# Mutating a minibinder against an RNA polymerase sigma factor

The target is an RNA polymerase sigma factor from Eubacteriales.

Target sequence: MKDNALIKRCQKGEKQAFDELIRLYYPYVSGFLIKTTKDEILAEDLTQDVFLKMIQNIEKFNLSGNANLGTWLITIAKNCYIDHLRRNRIYLENIDEVPIADNRSLSDDIDQKLQYEELLNAIDNLPPEQGIAIRLKYEEDLTLAEIAKRFGVQSKTIKSRIHDGKAKLRKLFKDKERQD

Starting binder sequence: MSEEELRRALIIAYMIVAEDLGDPEKARRKKKQIEELNEEELRELARVFREYFGDEEKLAKAADELFEEIRRRR

All structures and binding effects here are computed predictions that only experiments could confirm.

## Trial 1: Phe53Arg

Phe53, in a binder loop, rests against the target's Phe173 and Lys176. What happens when this aromatic ring gives way to arginine?

Predicted binding is stronger, and the variant becomes the incumbent, the design to beat. Arg53 forms a salt bridge with the target's Glu118 and lies against Leu172, while the binder's Ile16 and Val17 now meet target Phe173. The gain may come from reaching these new partners while helix 1 takes over contact with the target's ring.

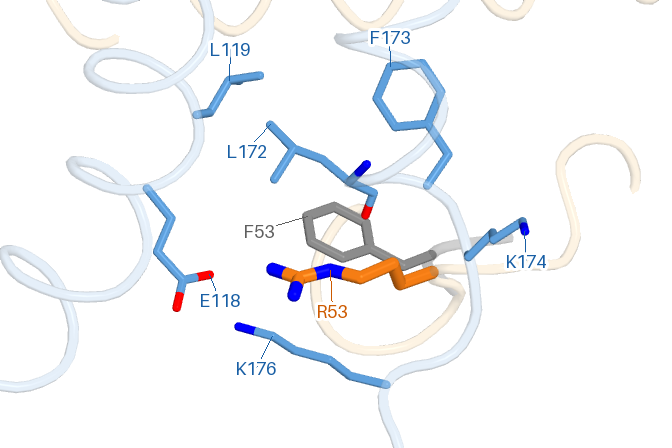
Phe53Arg near target Glu118, Leu172 and Phe173, with the old side chain gray, the new one orange and target residues blue. In every panel, a dashed line is a polar contact in that particular model; the text counts only contacts that most of the models share.

## Trial 2: Ala9Gly + Arg53Ala

Binder Ala9, in helix 1, touches the target's Leu119, and Arg53 engages Glu118 and Leu172. How does the design fare with both side chains trimmed?

The predicted effect is strongly negative. Gly9 only grazes target Leu120 and Ile123, Ala53 only grazes Phe173 and Glu177, and binder residues 16, 17 and 54 lose their contacts with Phe173. Poorer hydrophobic contact is a likely cause, though the two mutations' shares cannot be separated.

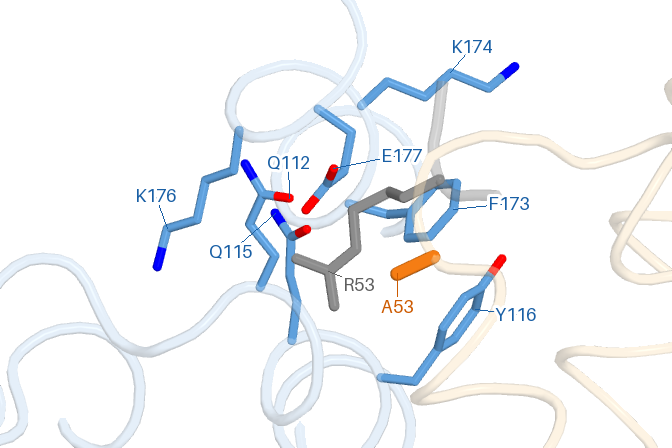
Arg53Ala, with target residues including Phe173, Lys176 and Glu177.

## Trial 3: Leu6Phe

Leu6, early in the binder's helix 1, sits against the target's Tyr116. What does an aromatic ring do in its place?

It makes predicted binding weaker. Phe6 still meets Tyr116 but finds no new partner, and binder Val17 loses touch with target Phe173. The broad, rigid ring may fit less comfortably than leucine and disturb the helix farther along.

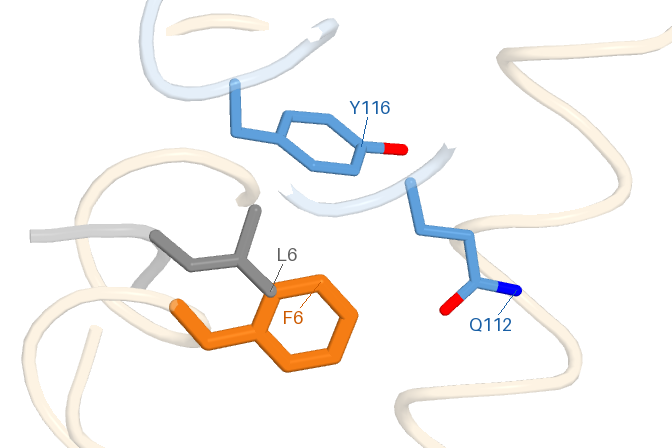
Leu6Phe beside target Gln112 and Tyr116.

## Trial 4: Val17Phe + Arg53His

Binder Val17, in helix 1, contacts the target's Phe173, while Arg53 reaches Glu118 and Leu172. What follows from putting rings at both positions?

Predicted binding is much weaker. The binder shifts, with Phe17 against target Arg170 and Phe173, and His53 against Phe173 and Glu177. New bonds form to Arg170, but binder Glu5, Ala9 and Ile16 lose target Leu120, Leu119 and Phe173, respectively. Crowding around Phe173 may lever helix 1 out of its hydrophobic seat.

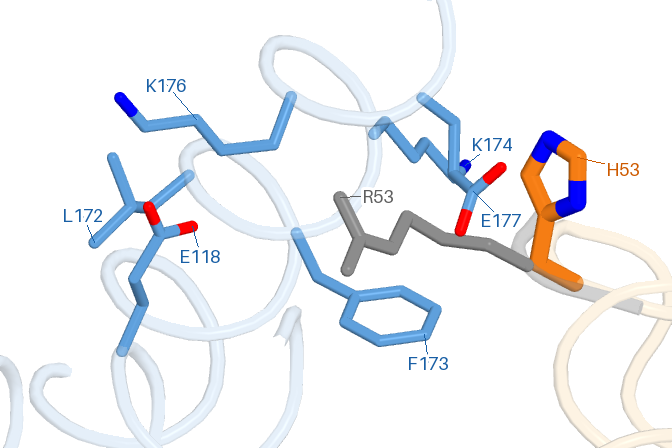
Arg53His, with target Glu118, Leu172, Phe173 and Glu177.

## Trial 5: Arg47Ser

Arg47, in the binder's helix 3, has no lasting contact with the target. Does a small polar residue make a difference here?

The predicted effect is about neutral, and the incumbent stays. Ser47 also finds no stable partner, which probably explains the tolerance. Elsewhere, binder Asp20 gains contact with target Arg170, while binder Glu5 loses target Leu120.

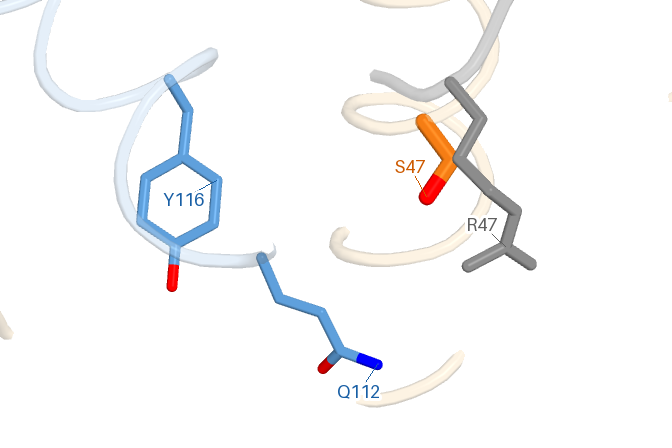
Arg47Ser, with target Gln112 and Tyr116.

## Trial 6: Ile11Met + Asp20Tyr

In the binder's helix 1, Ile11 brushes the target's Tyr138 and Asp20 forms a salt bridge with Arg170. How do methionine and tyrosine compare?

The predicted effect is strongly negative, and the binder can no longer be placed reliably on the target. Tyrosine cannot supply the negative charge that complements Arg170, a plausible cause, although Met11 may contribute.

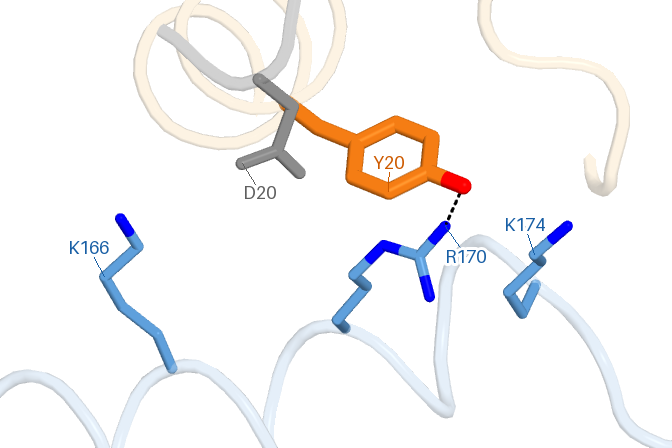
Asp20Tyr, with target Lys166, Arg170 and Lys174.

## Trial 7: Ala13Thr + Asp20Val

Binder Ala13, in helix 1, nestles against the target's Leu119 and Phe173, and Asp20 pairs with Arg170. What comes of two branched replacements?

Predicted binding is far weaker, again with no trustworthy binding arrangement. Threonine may be too bulky and polar for alanine's hydrophobic niche, and valine removes the charge facing Arg170. Both residues also favor helices less than alanine does. Either mutation could be responsible.

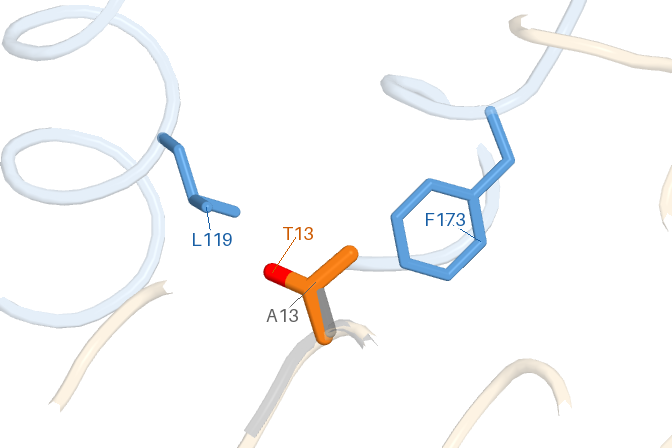
Ala13Thr near target Leu119 and Phe173, with the variant laid onto the earlier design's pose.

## Trial 8: Glu5Asp + Leu6Lys

Near the start of the binder's helix 1, Glu5 touches the target's Leu120 and Leu6 touches Tyr116. What is the effect of a shorter acid and a new positive charge?

The predicted effect is negative. The binder moves, Asp5 hydrogen-bonds to target Thr71, and Lys6 forms a salt bridge with Asp108 while staying against Tyr116. Binder Glu4 also pairs with target Lys78. These polar contacts may not repay the cost of giving up leucine and the earlier seating.

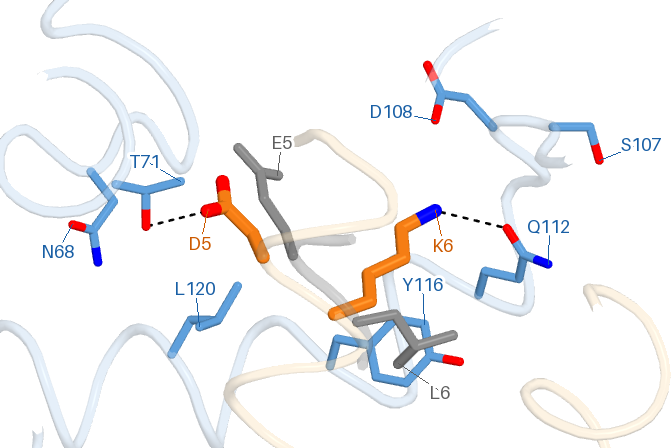
Glu5Asp + Leu6Lys near target Thr71, Asp108 and Tyr116, with the old binder laid onto the new pose.

## Trial 9: Lys31Asn + Arg50Asn

Lys31, in the binder's helix 2, forms a salt bridge with the target's Asp141 and hydrogen-bonds to the backbone of Tyr138 and Glu139. Arg50, in helix 3, leans on target Gln115. How does asparagine serve at both sites?

Predicted binding is weaker, and the binder shifts. Asn50 hydrogen-bonds to Gln115, but Asn31 merely skims Tyr138. Short, neutral asparagine probably cannot replace lysine at this acidic patch, though the mutation is not tested alone.

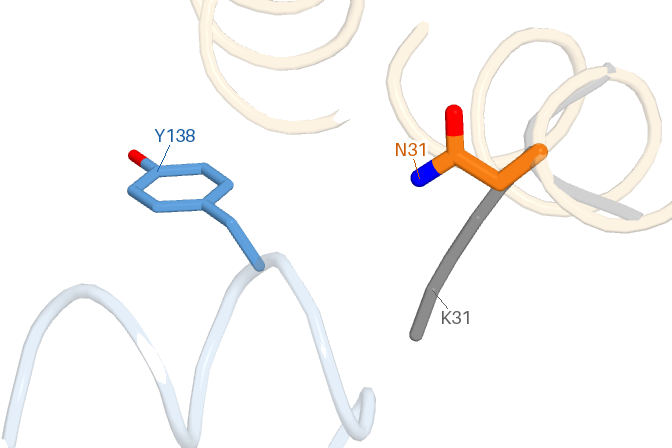
Lys31Asn near target Tyr138, with the old binder laid onto the new pose.

## Trial 10: Met15Arg + Val17Leu

In the binder's helix 1, Met15 lies against the target's Tyr138 and Val17 against Phe173. Where do arginine and leucine leave the design?

The predicted effect is positive, and both mutations enter the incumbent. Arg15 keeps the contact with Tyr138, takes over a hydrogen bond to its backbone from binder Lys31, and adds a salt bridge with target Asp141. Leu17 makes no persistent target contact. Arginine's long stem and charged tip are the likelier explanation, but leucine could help by stabilizing the helix.

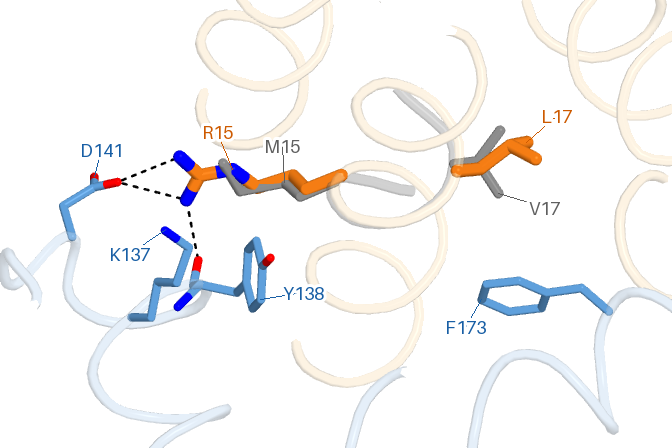
Met15Arg + Val17Leu, with target Tyr138, Asp141 and Phe173.

## Trial 11: Leu10Val + Glu19Asp

Binder Leu10 lightly touches the target's Leu119. Farther along helix 1, Glu19 lies against target Tyr138, hydrogen-bonds to it and forms a salt bridge with Lys166. What happens when each is shortened by one carbon?

Predicted binding is much weaker. Val10 loses its slight contact, yet Asp19 keeps the same partners, and binder Arg28 gains a salt bridge with target Asp141. The contacts do not explain so large a drop. Both replacements are poorer helix formers, which may matter.

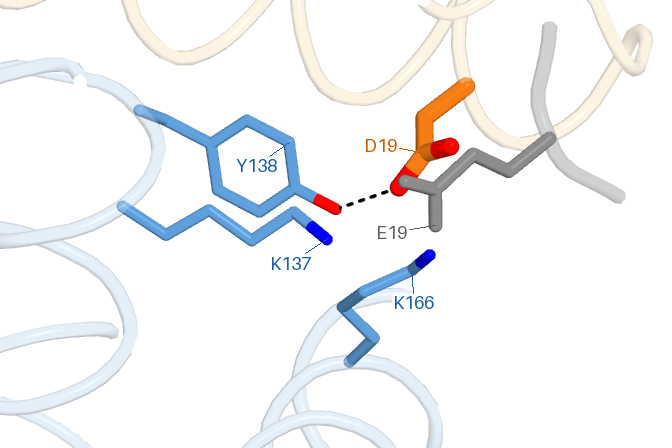
Glu19Asp beside target Lys137, Tyr138 and Lys166.

## Trial 12: Lys31Gln + Glu56Leu

Binder Lys31 bonds to the target's Asp141 and the backbone of Glu139, while Glu56, in helix 4, rests against target Lys174. What does removing both charges do?

The predicted effect is strongly negative. Gln31 keeps the backbone hydrogen bond but loses the salt bridge, and Leu56 only brushes target Phe173. The binder shifts, and its Met1 leaves target Tyr116 and Glu117. Poorer charge matching at either site could be the reason.

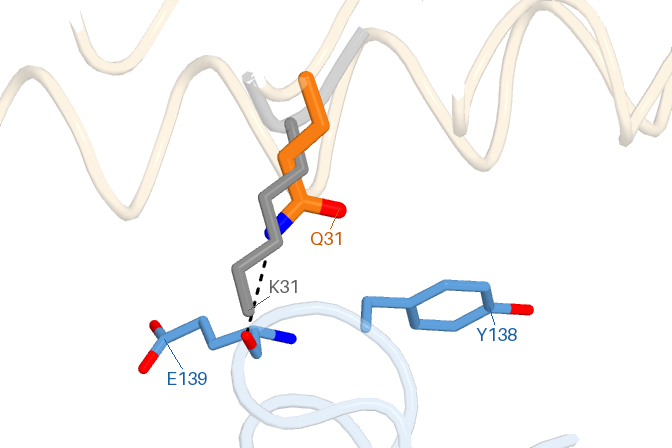
Lys31Gln near target Tyr138 and Glu139, with the old binder laid onto the new pose.

## Trial 13: Arg53Lys

The incumbent's loop residue Arg53 forms a salt bridge with the target's Glu118. How does lysine compare?

Predicted binding is essentially unchanged, so Arg53 stays. Lys53 preserves the salt bridge and lies along Glu118, while binder residues 17, 55 and 56 gain contacts with target Phe173. The two long, positive side chains appear interchangeable here.

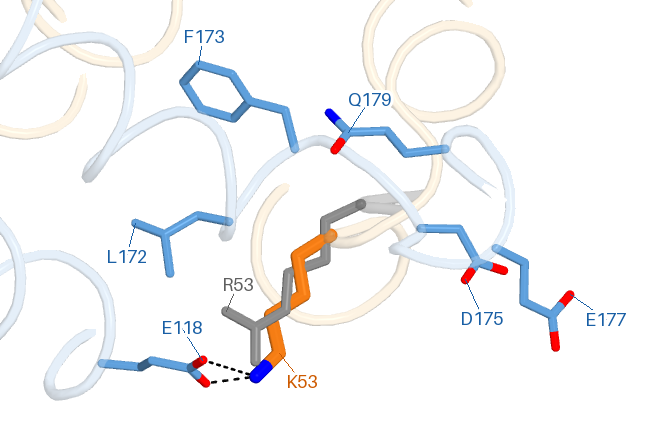
Arg53Lys, with target Glu118, Leu172 and Phe173.

## Trial 14: Arg50Lys + Arg53Val

Binder Arg50 touches and hydrogen-bonds to the target's Gln115, and Arg53 pairs with Glu118. What results from lysine at the first site and valine at the second?

The predicted effect is roughly neutral, and neither mutation is kept. Lys50 touches Gln115 without the hydrogen bond, and Val53 trades the salt bridge for contact with target Leu172. Position 53 therefore seems not to require a charge, perhaps because hydrophobic contact can stand in for it.

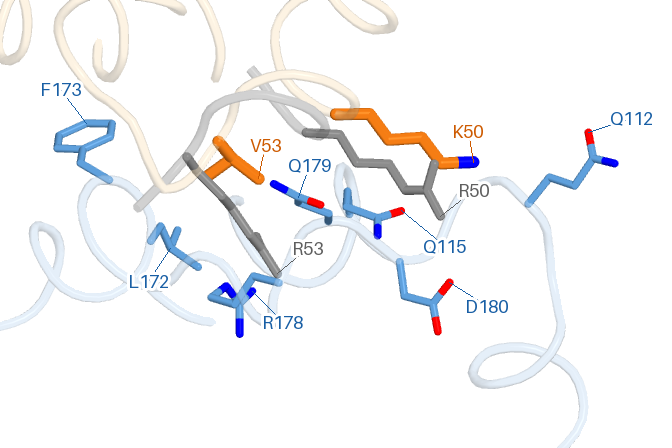
Arg50Lys + Arg53Val, with target residues including Gln115, Leu172 and Phe173.

## Trial 15: Glu19Asp + Arg47Trp

Binder Glu19 engages the target's Tyr138 and Lys166, while Arg47 now skims Gln112 and Tyr116. How does a shorter acid fare alongside a large ring?

Predicted binding is far weaker. Asp19 again keeps its partners, Trp47 finds no lasting one, and binder Phe49 loses target Phe173. Two large drops now share Glu19Asp, suggesting that glutamate's reach or helix preference matters, although neither trial isolates it.

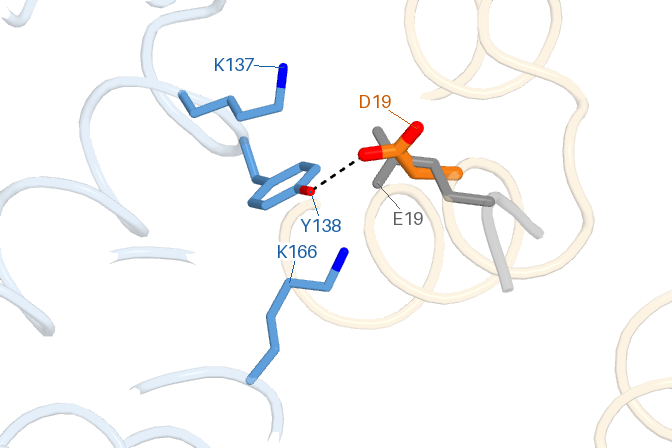
Glu19Asp, with target Lys137, Tyr138 and Lys166.

## Trial 16: Arg8Gly + Arg50Ala

Arg8, in the binder's helix 1, touches the target's Glu139 and lies near Arg135. Binder Arg50 hydrogen-bonds to target Gln115. What happens when both long side chains go?

Predicted binding is stronger, and both mutations are kept. Gly8 only grazes Glu139, and Ala50 still touches Gln115. Binder Arg47 gains contact with Gln115, and binder Lys31 settles against target Asp141 while losing its bond to the Glu139 backbone. Relief of repulsion from Arg135 is a plausible reason, but Ala50 may share the credit.

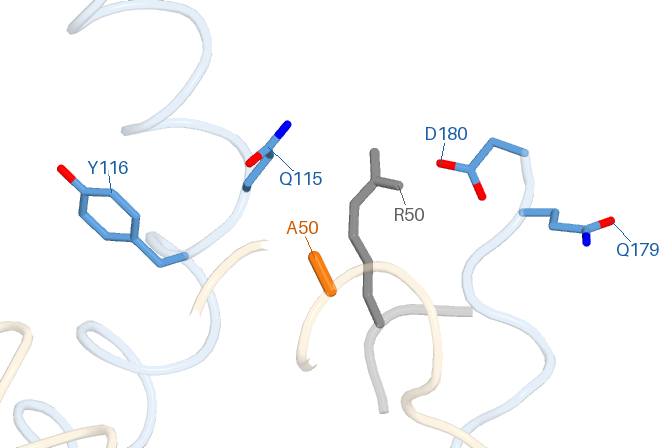
Arg50Ala, with target residues including Gln115 and Tyr116.

## The resulting design

The best design overall carries Arg8Gly + Met15Arg + Val17Leu + Arg50Ala + Phe53Arg. Its predicted binding is far stronger than the starting binder's, and its interface is modelled with confidence.

Final binder sequence: MSEEELRGALIIAYRILAEDLGDPEKARRKKKQIEELNEEELRELARVFAEYRGDEEKLAKAADELFEEIRRRR

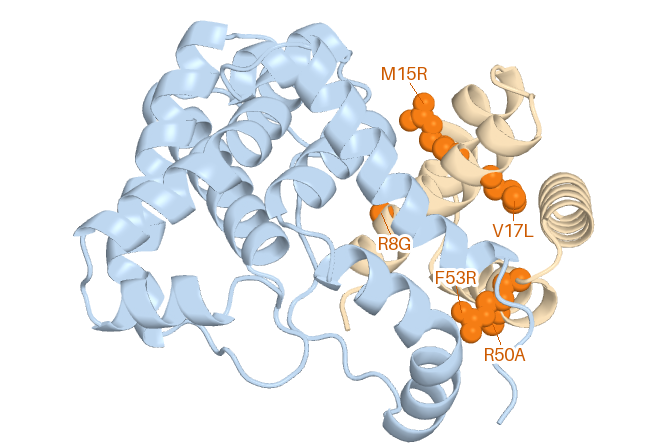
The whole final complex, with the target pale blue, the binder pale orange and side chains that differ from the start as orange spheres.

## What this target wants from a binder

The predictions favor a close hydrophobic fit along binder helix 1. Leu6 meets target Tyr116, while small alanines at 9 and 13 sit against target Leu119, Leu120 and Phe173. Binder Ile12, Ile16 and Phe49, never mutated here, extend this core across target Ile123, Ile134, Tyr138 and Phe173.

Around the core, they favor matched charges: binder Arg15 and Lys31 toward target Asp141, Glu19 toward Lys166, and Asp20 toward Arg170. Binder position 53 does well with arginine or lysine reaching target Glu118, and valine against Leu172 appears acceptable. Small residues at binder positions 8 and 50 are favored as a pair.

The predictions argue against phenylalanine or lysine at binder position 6. On the less certain evidence of paired mutations, they also disfavor glycine at 9, threonine at 13, rings at both 17 and 53, a shorter acid at 19, and loss of charge at 20 or 31.